# Sequence changes in an antibody Fv modelled against an acyl carrier protein

The target is an acyl carrier protein from Actinomycetes; the sequence shown may be one domain of it.

Target sequence: MGLGVPSRDEVAQQFERLLSGAVGRDVVDRWAGRFFVEDVDVADPVVWRALGRLYGIDLLDGPGGEYLHGLDQVAEWLSELRAGDGRL

Starting VH and VL, each numbered sequentially from its first residue: VH: QVQLVQSGAEVKKPGASVKVSCKASGYIFTRHDINWVRQATGQGLEWMGGMDPDDGSTGYAQKFQGRVTMTTNTAISTAYMELSSLRSEDTAVYYCVRVIGFYPFRTQLYIFHPWGQGTLVTVSS VL: QSVLTQPPSASGTPGQRVTISCSGSSSNIENYYISWYQQLPGTAPKLLIYSNDERPSGVPDRFSGSKSGTSASLAIGGLQSEDEADYYCAAWDSDLSGGGVFGGGTRLTVL

The two are predicted to dock like this:
């Protein structure tokens, strides 16, 4: 889906691509940012929270600093996304 | 269809206070910060401060610290900005604006979208 | 310390391409996103460019953004009379204000 609501699996794939190094952080940030700027109605709070974690994933902790969030944090967030839908 | 609709124009005397309201619609109010930006006639945009409606935290520009209070009523999706001890230099259009991002002082995303229509506050004796 | 610096004015004729610069520092433009806003006379600002070079829906592709080092640029191709407006850059600044920082604005005149 272009600007439709992303599935949990689609969001999880972005986390997986970050962890594997298949895509750069800026690519994932731009993908996630569209849902915010275009006001896509993401009703699922687990998906919404996960998108918020990806939007800004390429930001630094100050000039010349490390990323605000390291890959360990990204892995933890992926685990939370997969676990957050207790409806399974 | 996200909208920010502000209260009407105000005329105040020096020393008074003004409280401008900003009603949000078309999105979940607690998902994004609300900031306030003012513009004196013929001048540029001046950031005043912002707040996170989810936890009530605020950050004010140093120029306004001690004179400005930003609050929300999340039950009616409304933000407020109160400016006290008004002077003639405070005559301006006051905008509320949604900021896309999660953390007030550490988010580098600072995207101001959408803006309210503006509220003219005139301070005259 | 430093804020975002824009030229106070710019001009062009219909059909031309104009650029508007925004100069900053490592505490803002170099390390963080920049956005651009258009303010038509008598109206509220409107988001024009976000994340350095992204256009929201409804903004024509003749508007483009870029950044290099501590500077950013807004380019307007195929200039039209409707483009006569004030243009502002904005970014987060890690040192000075802690919040959003606007450039001083550029008044574009279409001759």
């Amino acid at each position: 889906m272009g600007l439709g609501v992303p599935s949990r699996d689609e969001v999880a794939q972005q986390f997986e691509r970050l962890l594997s190094g298949a895509v750069g952080r800026d690519v994932v940030d731009r993908w996630a940012g569209r849902f915010f700027v275009e006001d896509v109605d993401v009703a699922d709070p687990v998906v919404w929270r996960a998108l918020g974690r990806l939007y800004g994933i390429d930001l630094l902790d100050g000039p010349g600093g490390e990323y605000l969030h390291g890959l360990d944090q990204v892995a933890e967030w992926l685990s939370e996304l997969r676990a957050g839908d207790g409806r399974l | 269809q996200v909208q920010l609709v502000q209260s009407g124009a105000e005329v105040k005397k020096p020393g008074a206070s003004v409280k401008v309201s900003c009603k949000a619609s078309g999105y979940i109010f607690t998902r994004h910060d609300i900031n306030w930006v003012r513009q004196a006639t013929g001048q540029g945009l001046e950031w005043m401060g912002g707040m996170d409606p989810d936890d009530g935290s605020t950050g004010y520009a140093q120029k306004f610290q001690g004179r400005v209070t930003m609050t929300t009523n999340t039950a009616i999706s409304t933000a407020y900005m109160e400016l006290s001890s008004l002077r003639s230099e405070d005559t301006a259009v006051y905008y509320c604006v949604r900021v896309i991002g999660f953390y007030p002082f550490r988010t580098q995303l600072y995207i101001f979208h959408p803006w309210g229509q503006g509220t003219l506050v005139t301070v005259s004796s | 310390q430093s804020v975002l610096t824009q030229p106070p004015s710019a001009s062009g004729t219909p059909g031309q391409r104009v650029t508007i610069s925004c100069s900053g520092s490592s505490s803002n433009i170099e390390n963080y996103y920049i956005s651009w806003y258009q303010q038509l006379p008598g109206t509220a600002p409107k988001l024009l460019i976000y994340s350095n070079d992204e256009r929201p829906s409804g903004v024509p592709d003749r508007f483009s953004g870029s950044k290099s080092g501590t500077s950013a640029s807004l380019a307007i191709g195929g200039l039209q009379s409707e483009d006569e407006a004030d243009y502002y850059c904005a970014a987060w600044d890690s040192d000075l204000s802690g919040g959003g920082v606007f450039g001083g604005g550029t008044r574009l005149t279409v001759l």

Every structure and every verdict on binding below is computed from a modelled interface, not measured.

## Step 1: VL Y33K

The mutation is Y33K in CDR-L1 of VL. It is favored by the calculation, and K33 enters the baseline. In the starting design, Y33 hydrogen-bonds to the target's D29 and D58 and rests against D29. K33 replaces this with salt bridges to the same two residues. A likely reason is charge: lysine is positive, and both target residues are acidic.

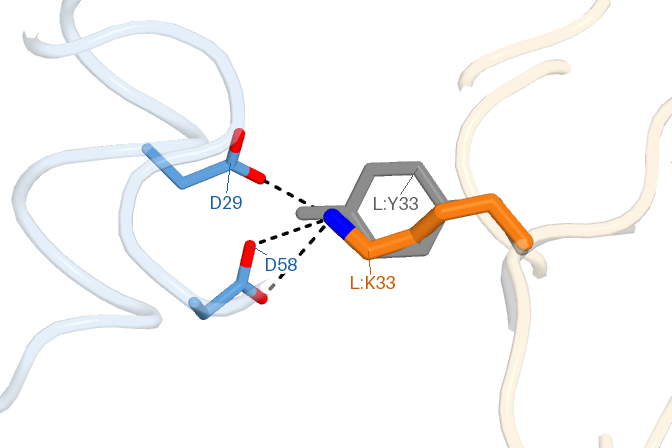
Close-up of VL Y33K with the target's D29 and D58; the old side chain is gray, the new one orange and the target's residues blue. Here and below, any dashes link polar atoms that lie close in one sampled model; some don't hold up in repeat predictions, and the text doesn't count them.

## Step 2: VH L109D with VL K33R, Y50Q and E54S

This step combines L109D in CDR-H3 with K33R in CDR-L1, Y50Q in the VL framework and E54S in CDR-L2. The set is strongly disfavored by the calculation, so the baseline stands. D109 gains a hydrogen bond to the target's Y55 but gives up L109's packing on L59. R33 keeps the salt bridges to D29 and D58, though it sits near the like-charged R30. Q50 still meets V37 but loses Y50's hydrogen bond to R34, and S54 drops E54's salt bridges to R30 and R34. The whole pose also shifts, so no single mutation can be blamed. Placing a charged aspartate where leucine made nonpolar contact may be part of the cost.

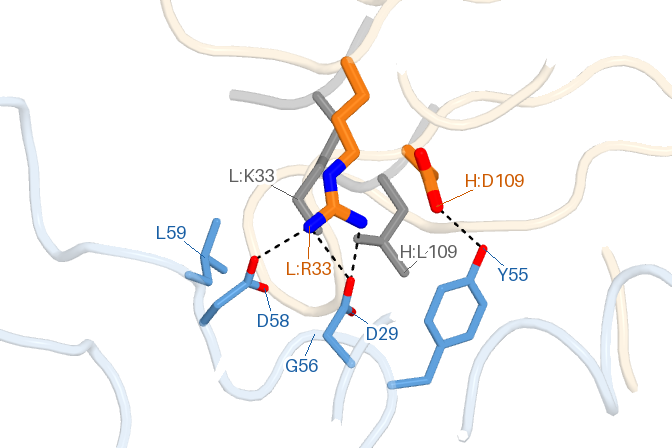
Close-up of VL K33R and VH L109D with the target's D29, Y55, G56, D58 and L59.

## Step 3: VH T107N, Q108R and L109I with VL N31I

Here T107N, Q108R and L109I in CDR-H3 join N31I in CDR-L1. Together they are expected to help, and all four enter the baseline. Position 107 has no steady target contact before or after, and position 108 stays at the margin of the target's L59 and L68. I109 keeps the packing on Y55 but not on L59. I31 covers G62 as well as P63, where N31 reached only P63. Elsewhere, VH I100 gains contact with V37, while the backbone of VL R55 loses its hydrogen bond to R34. Isoleucine's nonpolar side chain probably suits the proline better than asparagine does, but the gain belongs to the set.

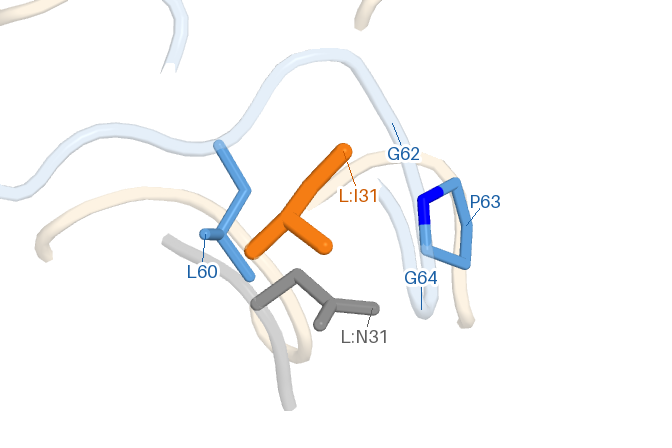
Close-up of VL N31I with the target's L60, G62, P63 and G64.

## Step 4: VH R31N with VL S26Y and P56Y

The mutations are R31N in CDR-H1, S26Y in CDR-L1 and P56Y in CDR-L2. Relative to the baseline, the combination is disfavored by the calculation and is not kept. N31 still rests against the target's W48 but loses R31's hydrogen bond to the backbone of V42. The new tyrosines do add contact: Y26 with P63, and Y56 with V37 and E38. That is evidently not enough, perhaps because asparagine is too short to replace arginine's reach, although the mutations are not separated here.

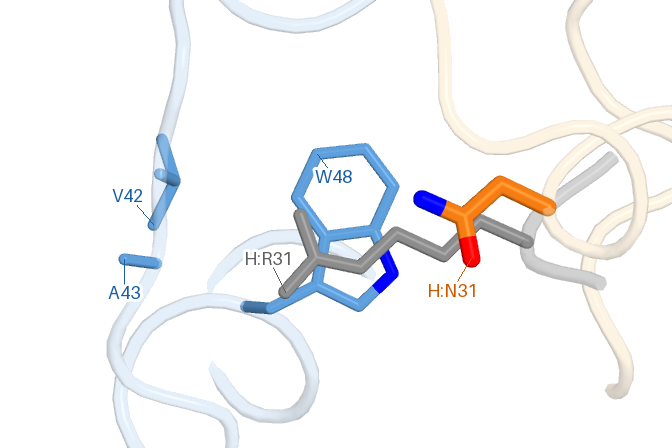
Close-up of VH R31N with the target's V42, A43 and W48.

## Step 5: VH Y27N, G101V and H113L with VL S57K

Y27N in CDR-H1, G101V and H113L in CDR-H3, and S57K in CDR-L2 are tried together. The calculation strongly disfavors them, and the baseline is unchanged. Positions 27 and 101 have no steady target contact in either version, and position 113 stays marginal to V37. The clear change is at position 57. S57 hydrogen-bonds to the target's E38 through both backbone and side chain, and K57 holds no steady contact at all. New packing by VH F102 on Y55, VH R106 on L68 and VL K33 on L59 does not compensate. Losing the small polar serine beside E38 is a plausible cause, but not an isolated one.

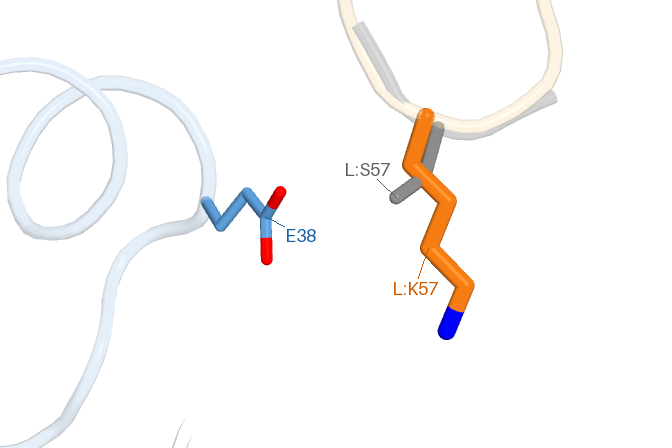
Close-up of VL S57K with the target's E38.

## Step 6: VH R98F, F102V and H113L with VL S57R

This set holds R98F, F102V and H113L, all in CDR-H3, and S57R in CDR-L2. It is expected to hurt badly, and none of it is carried forward. F98 loses R98's salt bridge to the target's D39. V102 loses F102's packing on W48 and G52. R57 gives up the hydrogen bonds to E38 and only skirts M1, G2 and E38, while L113 gains packing on V37. The pose moves as well, which blurs the individual effects. One likely contributor is that uncharged phenylalanine cannot pair with D39.

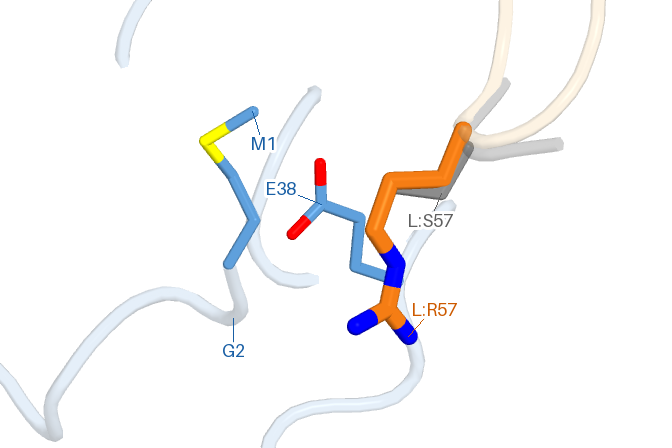
Close-up of VL S57R with the target's M1, G2 and E38.

## Step 7: VH Y27N and R31D with VL Y50Q

Y27N and R31D in CDR-H1 are combined with Y50Q in the VL framework. The result is strongly disfavored by the calculation, leaving the baseline as it was. In that baseline, R31 hydrogen-bonds to the backbone of the target's V42 and packs against W48, Y50 packs against V37, and Y27 has no steady contact. The model finds no dependable placement for the altered binder, so there are no new contacts to interpret, and they cannot explain the result.

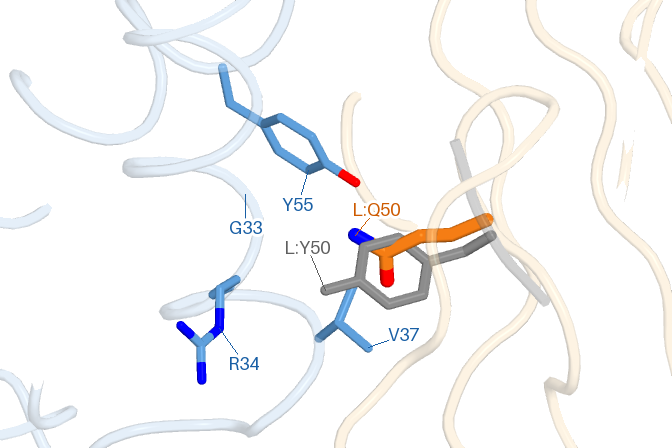
Close-up of VL Y50Q with the target's G33, R34, V37 and Y55.

## Step 8: VH R31W with VL I31L and S51D

R31W in CDR-H1 is paired with I31L in CDR-L1 and S51D in CDR-L2. The calculation sees practically no difference, and the baseline is retained. W31 loses the hydrogen bond to the backbone of V42 but packs on the target's P45 as well as W48. L31 covers G62 and P63 just as I31 does. D51 hydrogen-bonds to Y55 and packs against it, yet lies near the like-charged D29. The backbone of VL R55 also regains a hydrogen bond to R34. Gains and losses may simply cancel, with tryptophan's broad aromatic surface offsetting the lost polar contact.

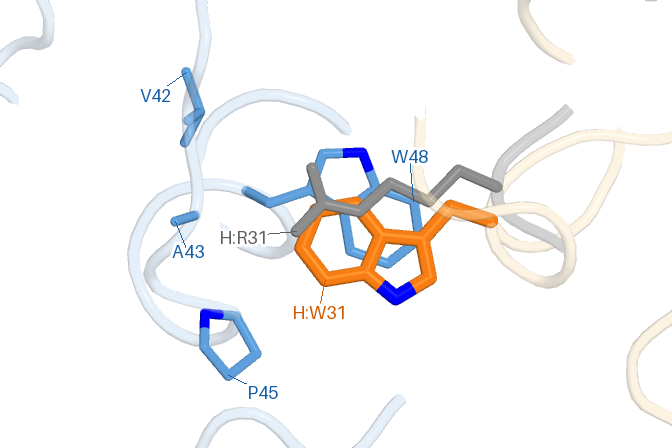
Close-up of VH R31W with the target's V42, A43, P45 and W48.

## Step 9: VH R31M and F102W with VL Y50M and S57G

The mutations are R31M in CDR-H1, F102W in CDR-H3, Y50M in the VL framework and S57G in CDR-L2. As a group they are expected to hurt badly, so the baseline stays. They replace residues that meet the target's V42 and W48 (R31), W48 and G52 (F102), V37 (Y50) and E38 (S57). Again the model cannot settle the binder on the target with any assurance. The contacts therefore offer no explanation, and the mutations cannot be ranked against one another.

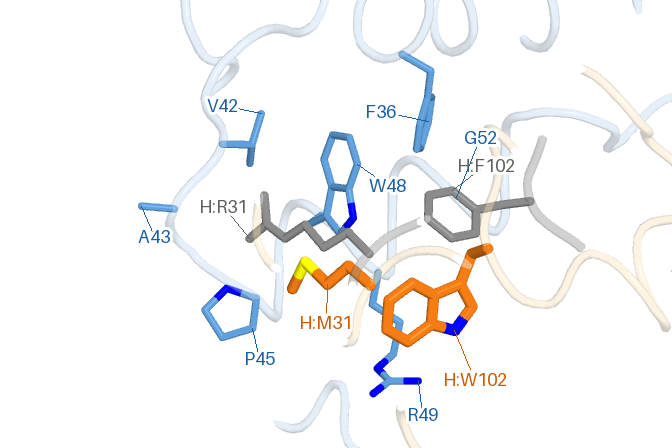
Close-up of VH F102W and R31M with the target's F36, V42, A43, P45, W48, R49 and G52.

## Step 10: VH F105Y

The single mutation is F105Y in CDR-H3. It is neutral by the calculation and is not adopted. F105 has no steady target contact, and Y105 comes only marginally close to the target's L68. With so little contact on either side of the change, a level result is unsurprising.

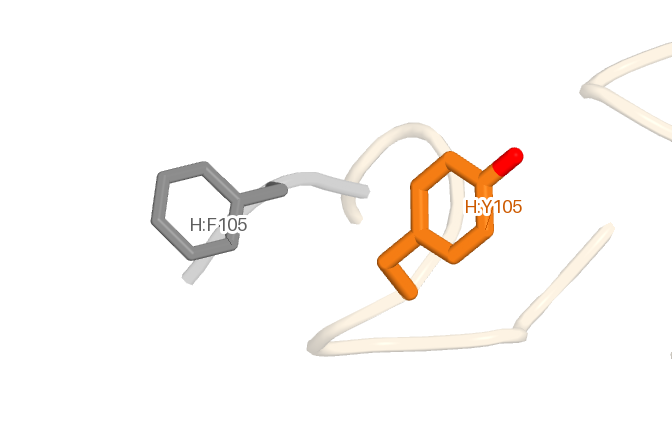
Close-up of VH F105Y with the old binder laid onto the new pose; no target residue is close enough to be drawn.

## Step 11: VL E54Q

E54Q in CDR-L2 is tested alone. It leaves the prediction essentially where it was, and the baseline keeps E54. E54 forms a salt bridge with the target's R30, whereas Q54 packs against R30 without a charge. VH F102 also gains packing on Y55. The lost charge may matter little because neighboring VL D53 forms its own salt bridge with R30.

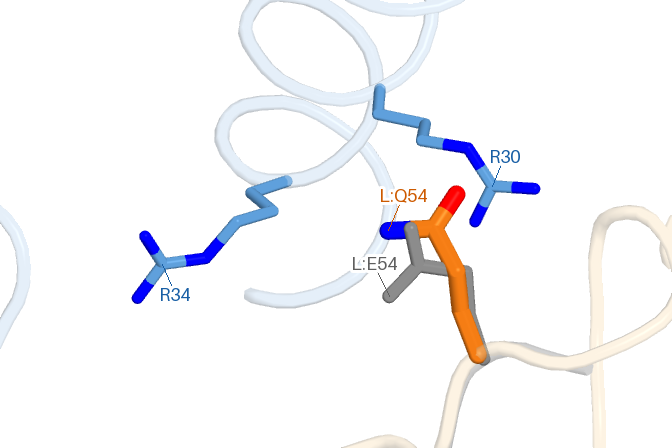
Close-up of VL E54Q with the target's R30 and R34.

## Step 12: VL Y50L

Y50L changes one framework residue of VL. The calculation disfavors it, and Y50 remains in the baseline. Y50 packs against the target's V37, while L50 makes only marginal contact with V37 and Y55. The backbone of VL S57 also loses its hydrogen bond to E38. Leucine is smaller than tyrosine and not aromatic, which probably leaves V37 less well covered.

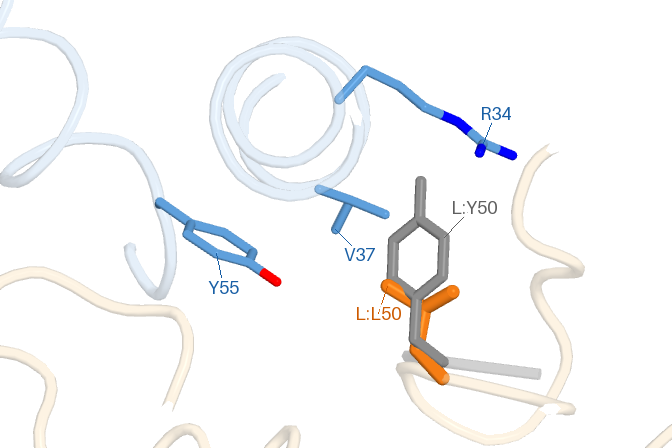
Close-up of VL Y50L with the target's R34, V37 and Y55.

## Step 13: VH R31I

R31I in CDR-H1 is the only mutation. It is expected to hurt, and R31 stays. I31 still packs on the target's W48, but the hydrogen bond to the backbone of V42 disappears. A regained hydrogen bond from the backbone of VL R55 to R34 does not make up for it. Isoleucine's side chain has no polar group with which to replace arginine's hydrogen bond, a likely reason for the decline.

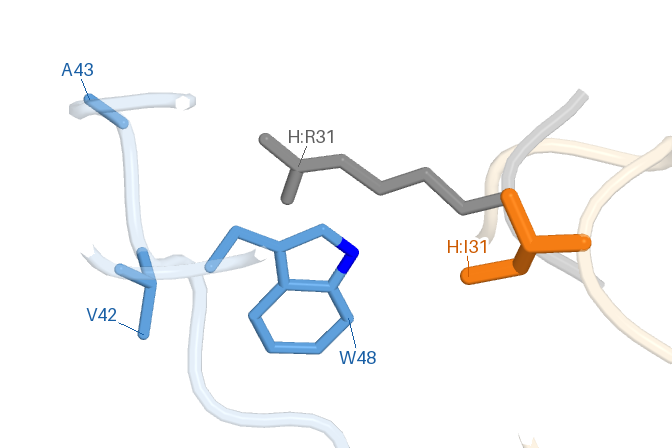
Close-up of VH R31I with the target's V42, A43 and W48.

## Step 14: VH R31E and F102R with VL K33G

R31E in CDR-H1, F102R in CDR-H3 and K33G in CDR-L1 are made together. They are strongly disfavored by the calculation, and the baseline does not change. E31 trades its contacts for a hydrogen bond to the target's W48. R102 takes over the salt bridges to D29 and D58 that K33 held, and packs on Y55, G56 and L59, but F102's packing on W48 and G52 is gone. G33 touches nothing steadily. The pose shifts: I100 gains Y55, while VH I109 loses Y55 and VL I31 loses G62. Moving the positive charge from VL to VH may simply sacrifice aromatic packing, though the mutations are not separated.

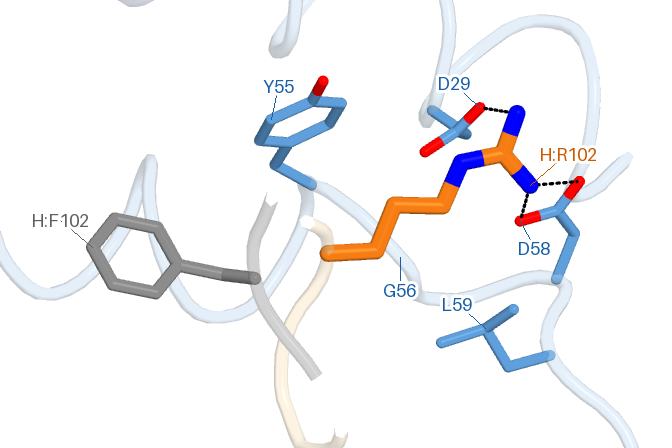
Close-up of VH F102R with the target's D29, Y55, G56, D58 and L59, the old binder laid onto the new pose.

## Step 15: VH R31L, F102I and R108M with VL D53W

This set contains R31L in CDR-H1, F102I and R108M in CDR-H3, and D53W in CDR-L2. It is expected to hurt badly and is set aside. L31 keeps W48 but loses the hydrogen bond to the backbone of V42. I102 packs on the target's F36 and G52, no longer on W48. M108 gains firmer packing on L59 and L68, and W53 packs on R30 in place of D53's salt bridge. The backbone of VL R55 regains its hydrogen bond to R34. Greasier side chains seem a poor exchange for lost polar and charged partners, but the shares remain unknown.

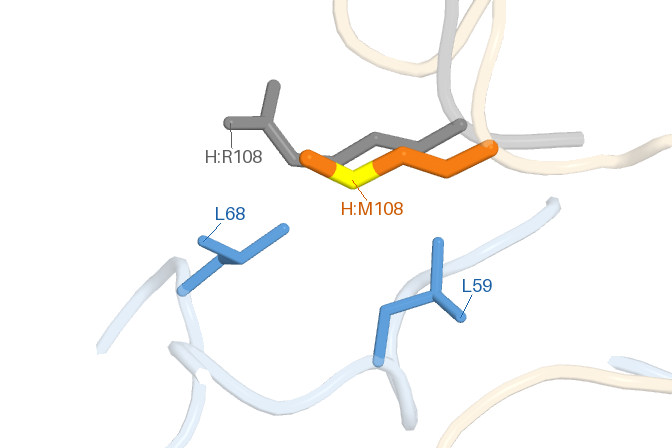
Close-up of VH R108M with the target's L59 and L68.

## Step 16: VH F105Y with VL Y32L and E54Q

F105Y in CDR-H3 is combined with Y32L in CDR-L1 and E54Q in CDR-L2. The combination is favored by the calculation, and all three mutations enter the baseline. Y105 now hydrogen-bonds to the backbone of the target's R53 and packs among R53, Y55, G56, L59, L68 and H69. L32 loses a marginal contact with L59, and Q54 packs on R30. Elsewhere, VH R31 gains a hydrogen bond to the backbone of A43, VH R108 gains one to the backbone of L60, and VL E30 packs on P63. F105Y and E54Q are each neutral alone, and Y32L is untested alone, so the benefit cannot be assigned. Tyrosine's mix of aromatic ring and polar hydroxyl plausibly suits this mixed surface.

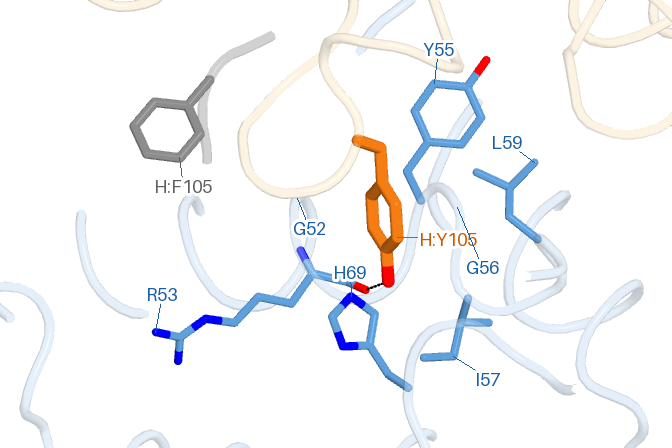
Close-up of VH F105Y with the target's G52, R53, Y55, G56, I57, L59 and H69, the old binder laid onto the new pose.

## Step 17: VH Y105M

Y105M in CDR-H3 is tested on its own. The calculation disfavors it, and Y105 is retained. M105 has no steady target contact, so the hydrogen bond to the backbone of R53 and all the surrounding packing are lost. VH R31 also loses its hydrogen bond to the backbone of A43, and VH F102 its packing on W48. Methionine offers neither an aromatic ring nor a hydroxyl, which fits the decline.

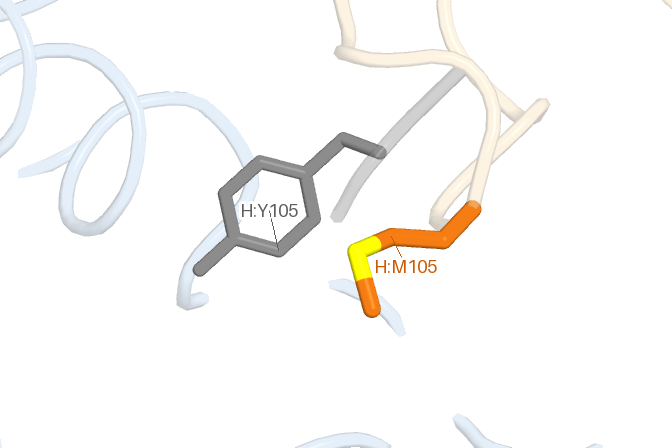
Close-up of VH Y105M with the old binder laid onto the new pose; no target residue is close enough to be drawn.

## Final design

The overall best is the design from step 16, which the calculation favors by a large margin over the start. It carries VH F105Y, T107N, Q108R and L109I, and VL N31I, Y32L, Y33K and E54Q.

Final VH and VL: VH: QVQLVQSGAEVKKPGASVKVSCKASGYIFTRHDINWVRQATGQGLEWMGGMDPDDGSTGYAQKFQGRVTMTTNTAISTAYMELSSLRSEDTAVYYCVRVIGFYPYRNRIYIFHPWGQGTLVTVSS VL: QSVLTQPPSASGTPGQRVTISCSGSSSNIEILKISWYQQLPGTAPKLLIYSNDQRPSGVPDRFSGSKSGTSASLAIGGLQSEDEADYYCAAWDSDLSGGGVFGGGTRLTVL

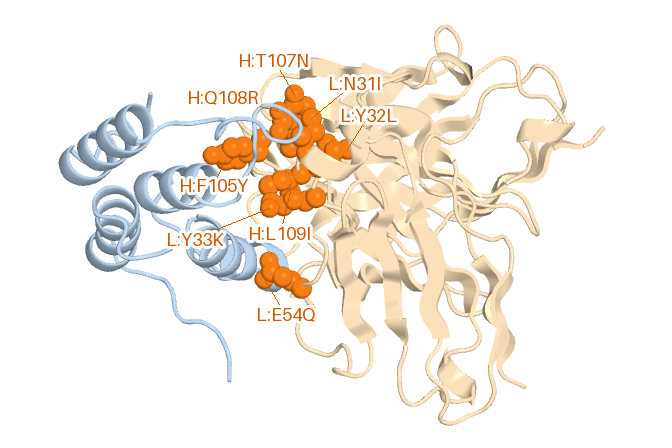
The whole final complex, with the target pale blue, the binder pale orange and the side chains that differ from the start shown as orange spheres.

## What this target wants from a binder

The predictions favor a binder that matches charge at the target's acids and arginines and keeps aromatic or nonpolar side chains between them. The clearest single-mutation lesson is at VL 33, where lysine, facing D29 and D58, is preferred to tyrosine. Arginine keeps those salt bridges but appears only in an unfavorable set. VH R98 facing D39 and VL D53 facing R30 follow the same logic, though their replacements were tested only in groups.

At VH 31, arginine combines packing on W48 with a hydrogen bond to the loop backbone. Isoleucine alone is expected to hurt; tryptophan, within a set, comes out level. Acidic replacements occur only in strongly disfavored sets, so caution is sensible but the evidence is shared.

Aromatic residues are favored at VL 50, where leucine alone is disfavored, and at VH 105, where losing tyrosine for methionine hurts. Tyrosine at 105 is neutral without its companions from step 16, so its value seems to depend on context. Phenylalanine at VH 102 is best kept: every set that replaces it fares much worse, though none isolates it.

Nonpolar side chains suit VL 31, against G62 and P63, and VH 109, against Y55. Serine at VL 57 fits beside E38, and lysine, arginine and glycine there all appear in strongly disfavored sets. VL 54 is more forgiving, since glutamate and glutamine are predicted to perform alike.

The main things to avoid are giving up a hydrogen bond or salt bridge for grease alone, and changing several contact residues at once.